The target is an outer membrane beta-barrel protein from Thaumasiovibrio subtropicus.

Target sequence: MTLFSAVNAAEHSHEHQHEYQPEYKHRIGLGKSSSEIDGHDYGDGFKFTYGYDFNQIFGFFVSAEKNDDISVSDSTGSWESDGTTWKLGTDIGYTFEFDKLSVKPYGAVGFFSYDETGEICLHSRYGYGCIPTEYDDSGVYYGLGLRLNYDRVYIEVQKDFLEVENYDLDQLSFSLGYRF

Starting nanobody, numbered sequentially along the chain: EVQLVESGGGLVQPGGSLRLSCAASGRIFFVYILAWFRQAPGQEREFVAGISWSGDNELYADSVRGRFTNSRDNSKNTLYLQMNSLRAEDTAVYYCAAFGQDPNDEDWPGQLQKYWGQGTLVTVSS

All structures and outcomes here are computed, with binding judged from predicted interfaces rather than measured.

## Design 1: L59W

The CDR2 replacement L59W is inferior to the starting design by the score. Leu59 rests against target Gly129 and Ile131, whereas with tryptophan the model finds no reliable placement for the binder, leaving the cause unclear. The start remains the working design.

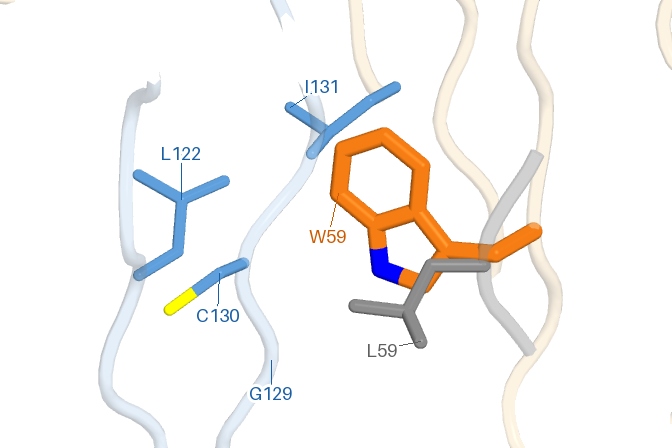
L59W beside target Leu122, Gly129, Cys130 and Ile131, with the old side chain gray, the new one orange and target residues blue. These views use one predicted model apiece and draw its polar contacts as dashes; the text goes by what most predictions agree on, which may be fewer bonds.

## Design 2: Y32R/L59W/Q101K

With Y32R/L59W/Q101K, predicted binding is stronger. In CDR1, Tyr32 lies against target Thr133; arginine keeps that contact, adds Trp79 and Tyr135, hydrogen-bonds to Tyr42 and forms a salt bridge with Glu116. In CDR3, Lys101 retains glutamine's contact with target Trp79, reaches Tyr42 and pairs with Asp68 and Glu116. Binder Trp59 sits on target Ile131.

Long, positive side chains plausibly suit this mix of aromatic and acidic residues, though no single replacement can be credited. All three enter the working design.

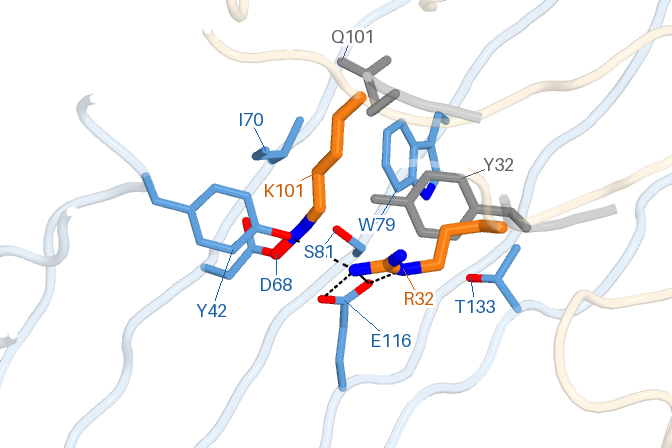
Y32R and Q101K among target Tyr42, Asp68, Trp79, Glu116 and Thr133.

## Design 3: Q111Y

Q111Y, in CDR3, makes the nanobody less likely to bind, by the model. Both side chains only graze target Val72 and Asp74. Despite new hydrogen bonds elsewhere, binder Lys101 loses its Glu116 salt bridge and Tyr42 contact, so the cost may be indirect. Gln111 stays.

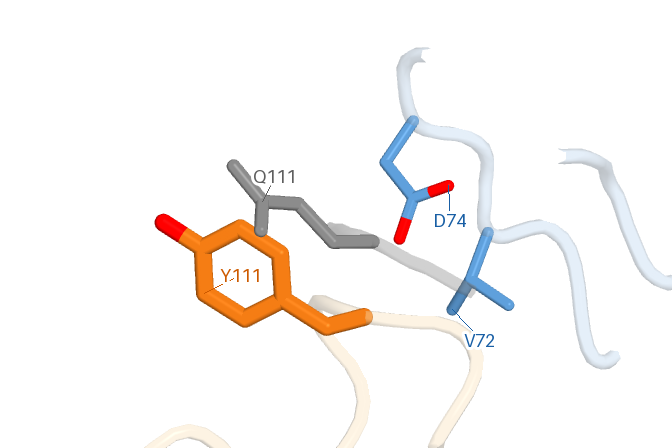
Q111Y near target Val72 and Asp74.

## Design 4: R32D

R32D is predicted to destabilize the complex severely. Arg32 pairs with target Glu116 amid aromatic residues, while the aspartate variant has no dependable pose. A short, negative side chain would probably lose that packing and repel the glutamate. Arginine is kept.

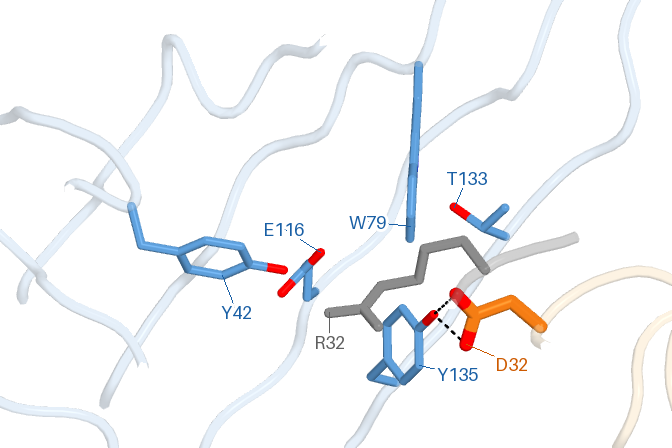
R32D with target Tyr42, Trp79, Glu116, Thr133 and Tyr135.

## Design 5: G26S

The CDR1 replacement G26S is predicted to be tolerated, scoring about level with the working design. Neither residue consistently touches the target, and binder Asn57's loss of contact with target Pro132 has little apparent effect. Serine is not adopted.

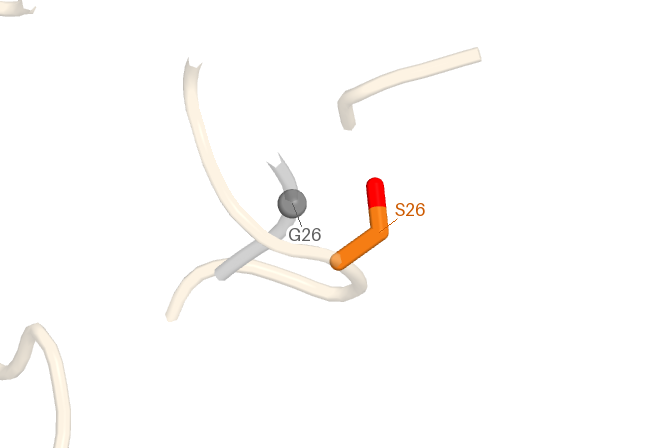
G26S, with no target residue close enough to be drawn.

## Design 6: G100A

G100A is predicted to be advantageous. Glycine and alanine alike only brush target Trp79. Elsewhere, the binder's framework Phe47 gains contact with target Ile131, and its Leu112 leaves target Ile120. These shifts offer no clear explanation, though alanine may steady CDR3 by restricting its backbone. Ala100 joins the working design.

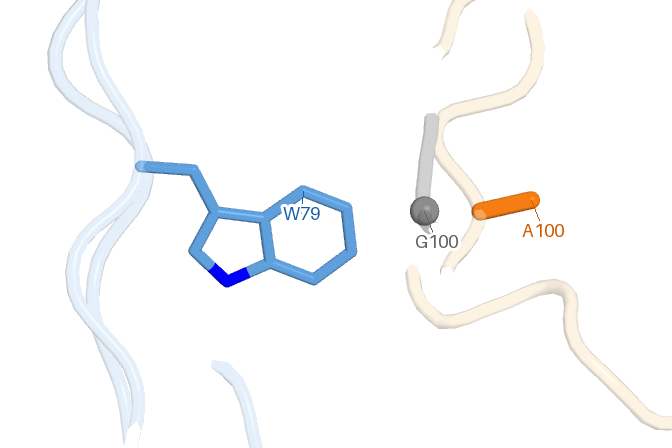
G100A next to target Trp79.

## Design 7: R27S/S52D/G110A

R27S/S52D/G110A is far inferior by the score. Arg27 in CDR1 gives up a faint contact with target Tyr167. Position 52 in CDR2 shifts from skimming target Glu134 to skimming Pro132 and Thr133, and position 110 in CDR3 from Val72 to Ser73. Binder Lys101 also stops packing against target Glu116.

Such small changes hardly account for the drop, although Asp52 adds negative charge near an acidic surface. None of the replacements is kept.

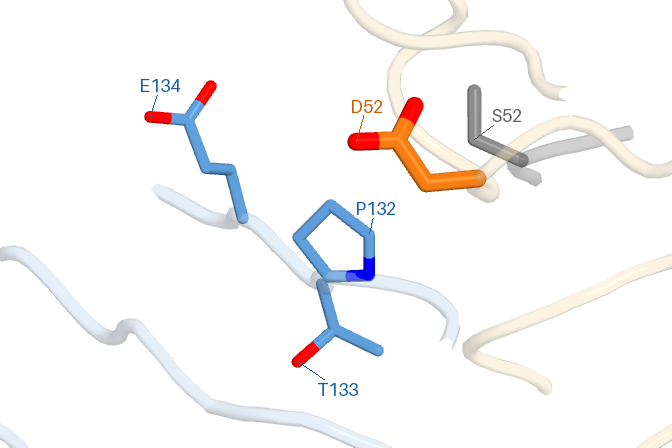
S52D beside target Pro132, Thr133 and Glu134.

## Design 8: W108D

Predicted binding is much weaker with W108D. Trp108 in CDR3 lies against target Tyr42 and Ile70, whereas aspartate makes no lasting contact. Binder Phe30 and Phe47 also lose packing. The large ring probably supplies a nonpolar surface that a small, charged group cannot, and Trp108 stays.

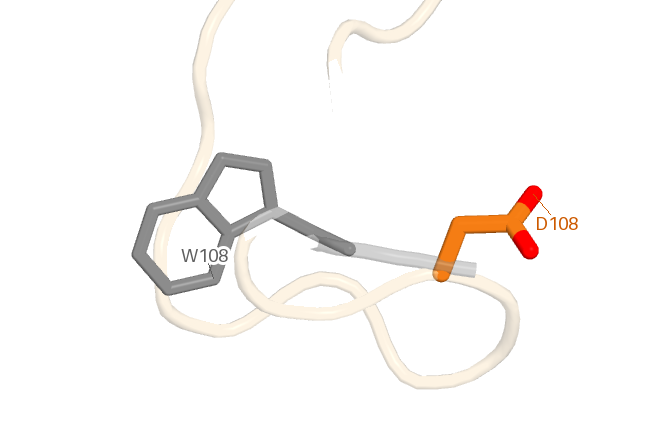
W108D, with the old binder laid onto the new pose and no target residue close enough to be drawn.

## Design 9: N57K/W108N/K114L

N57K/W108N/K114L is predicted to be very damaging. In CDR2, Lys57 turns a hydrogen bond to target Glu134 into a salt bridge. In CDR3, however, Asn108 loses tryptophan's packing, and Leu114 keeps lysine's contact with target Thr76 but cannot pair with Asp74. Binder Lys101 also lets go of target Ser81 and Glu116.

Losing Trp108 could be enough, given design 8, but the effects cannot be separated. The working design stands.

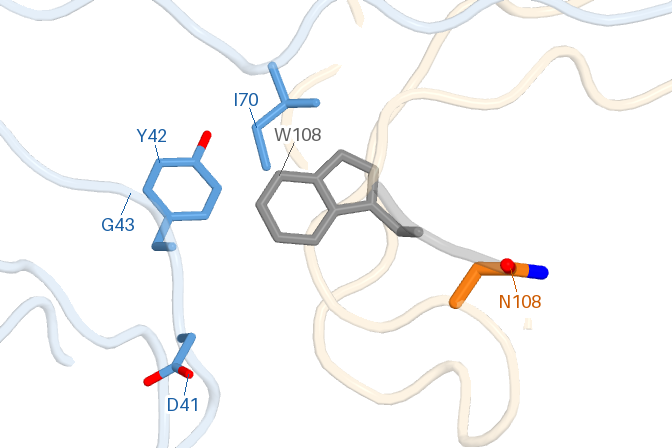
W108N near target Asp41, Tyr42 and Ile70.

## Design 10: K101R/W108D/P109S

By the model, the CDR3 combination K101R/W108D/P109S is far less likely to bind. Lys101 packs against target Ile70 and Trp79 and bonds with Ser81 and Glu116; arginine keeps only Ile70. Asp108 sits near the like charge of target Asp41, and Ser109 loses proline's light touch on Val72. Since W108D is costly alone, this says little about arginine at 101. The set is dropped.

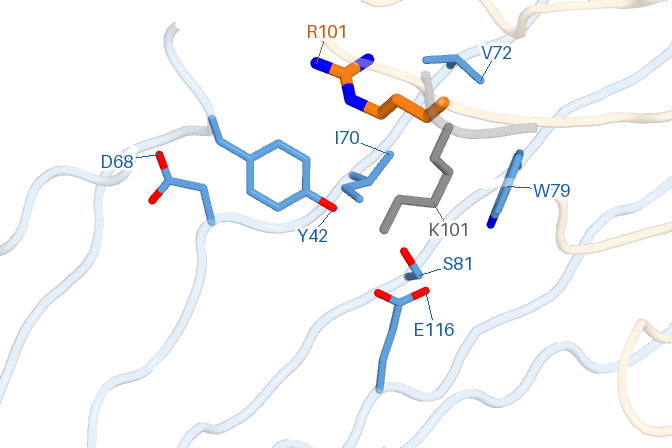
K101R among target Ile70, Trp79, Ser81 and Glu116.

## Design 11: F99S

F99S, also in CDR3, is predicted to destabilize the complex greatly. Phenylalanine covers target Ile120 and Leu122, while serine touches Trp79 instead. Framework Phe37 and Phe47 lose their respective contacts with target Leu122 and Ile131, suggesting that the ring supports a wider hydrophobic cluster. Phe99 is retained.

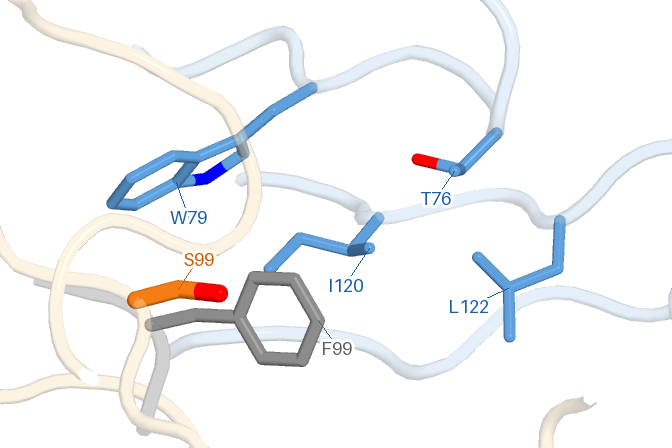
F99S with target Trp79, Ile120 and Leu122.

## Design 12: R32F/K101V/W108L

For R32F/K101V/W108L, predicted binding is far weaker. No trustworthy pose emerges, so new contacts cannot be read. The replacements remove both positive charges that pair with target Glu116 and shrink the side chain on Tyr42 and Ile70. Hydrophobic character alone seems a poor substitute, and none is carried forward.

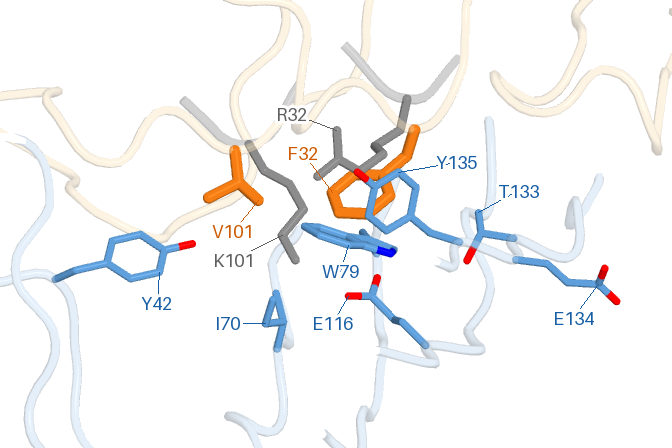
R32F and K101V around target Tyr42, Trp79, Glu116 and Tyr135.

## Design 13: I33A/N57D/W59L

I33A/N57D/W59L leaves predicted binding about the same. Ile33 in CDR1 contacts target Ile120, Ile131 and Thr133, while alanine only grazes Ile120. Position 57 trades its hydrogen bond to target Glu134 for contact with Pro132. Leu59 lies on target Gly129 and Ile131, where tryptophan spans Tyr128, Ile131 and Pro132.

These positions appear forgiving, although gains and losses could be cancelling. The working design is unchanged.

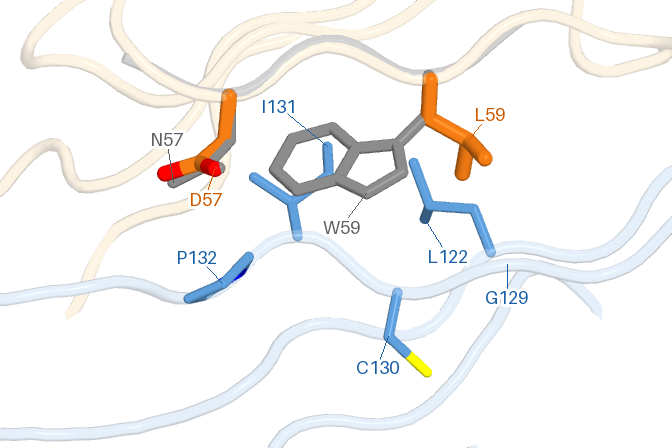
W59L and N57D by target Gly129, Ile131 and Pro132, with the old binder laid onto the new pose.

## Design 14: R32E

R32E is predicted to be highly damaging. As with aspartate, the model cannot settle on a pose. Glutamate's extra length brings no rescue, which supports the inference that negative charge is unwelcome beside target Glu116. Arg32 remains.

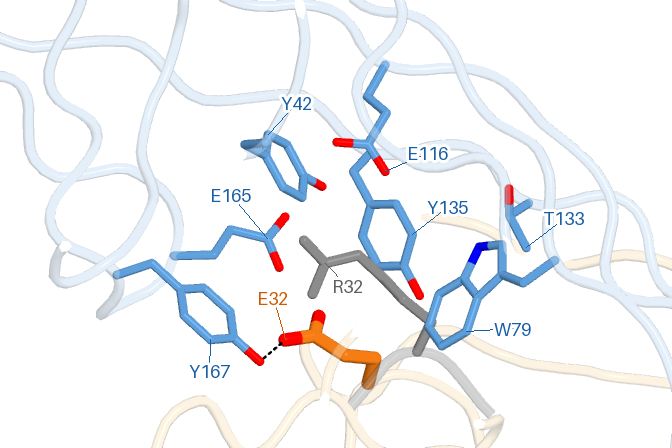
R32E with target Tyr42, Trp79, Glu116 and Tyr135.

## Design 15: S54Y

The CDR2 replacement S54Y is superior by the score. Serine scarcely reaches target Glu134, whereas tyrosine packs against Tyr135. The added aromatic contact seems to outweigh the loss of binder Asn57's hydrogen bond to Glu134. Tyr54 becomes part of the working design.

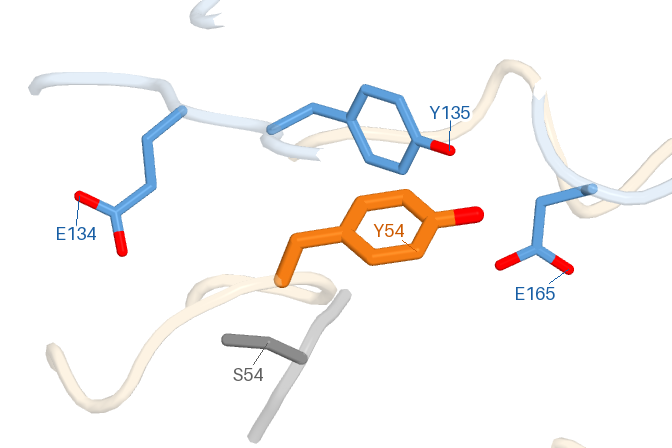
S54Y beside target Glu134, Tyr135 and Glu165.

## Design 16: Y54M

Y54M weakens predicted binding. Methionine still touches target Tyr135, but a flexible chain may fit it less well than a flat ring. Binder Asp56 also comes near the like charge of target Glu134, and Trp108 loses its hydrogen bond to the backbone of target Asp41. Tyr54 is kept.

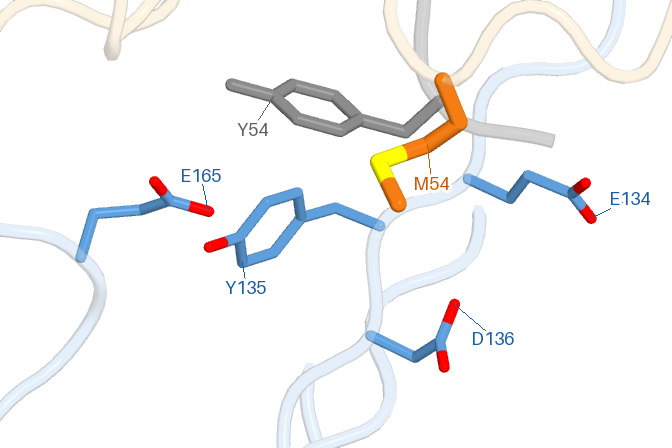
Y54M near target Glu134, Tyr135 and Asp136.

## Design 17: G55D

With G55D in CDR2, the nanobody is less likely to bind, by the model. Glycine hardly meets target Glu134, while aspartate places a negative charge beside it. Binder Trp108 also loses its hold on target Asp41 and Tyr42. Repulsion is a plausible cause, as is the loss of glycine's backbone freedom. Gly55 stays.

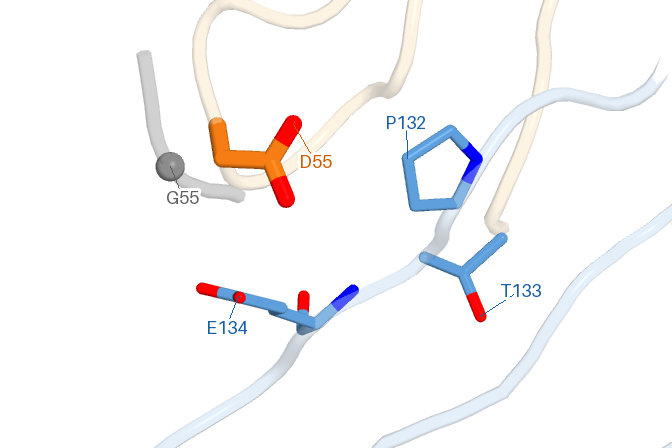
G55D next to target Pro132, Thr133 and Glu134.

## What the predictions favor

The best overall is design 15, which carries Y32R/S54Y/L59W/G100A/Q101K. Its interface is confidently modelled, and its predicted binding is much stronger than that of the start.

Final sequence: EVQLVESGGGLVQPGGSLRLSCAASGRIFFVRILAWFRQAPGQEREFVAGISWYGDNEWYADSVRGRFTNSRDNSKNTLYLQMNSLRAEDTAVYYCAAFAKDPNDEDWPGQLQKYWGQGTLVTVSS

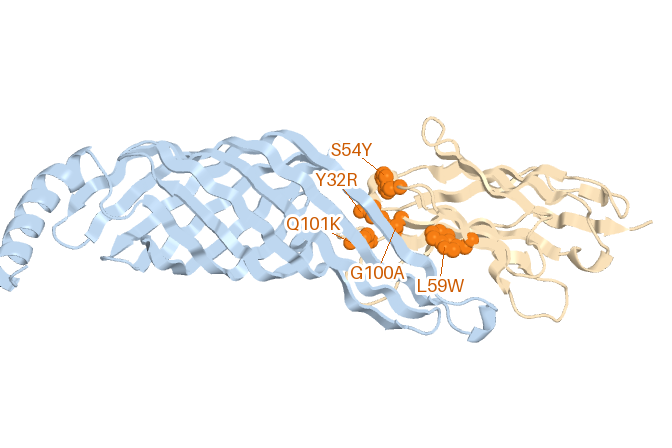
The whole final complex, with the target pale blue, the binder pale orange and side chains that differ from the start as orange spheres.

The predictions favor long, positive side chains at binder positions 32 and 101, where arginine and lysine pair with target Glu116 and lie against Trp79. In the final model, Lys101 also pairs with target Asp69, and Lys114 with Asp74.

Around these charges, the model prefers aromatic residues: Trp108 on target Tyr42 and Ile70, Phe99 on Ile120 and Leu122, and Tyr54 on Tyr135. Binder Phe29, Phe30, Phe37 and Phe47 add packing, though none is tested by replacement. Alanine is favored over glycine at 100, while the evidence for tryptophan over leucine at 59 is inconclusive.

The changes to avoid, by these predictions, are acidic residues at 32 or 55, small polar residues at 99 or 108, methionine in place of Tyr54, and tyrosine at 111.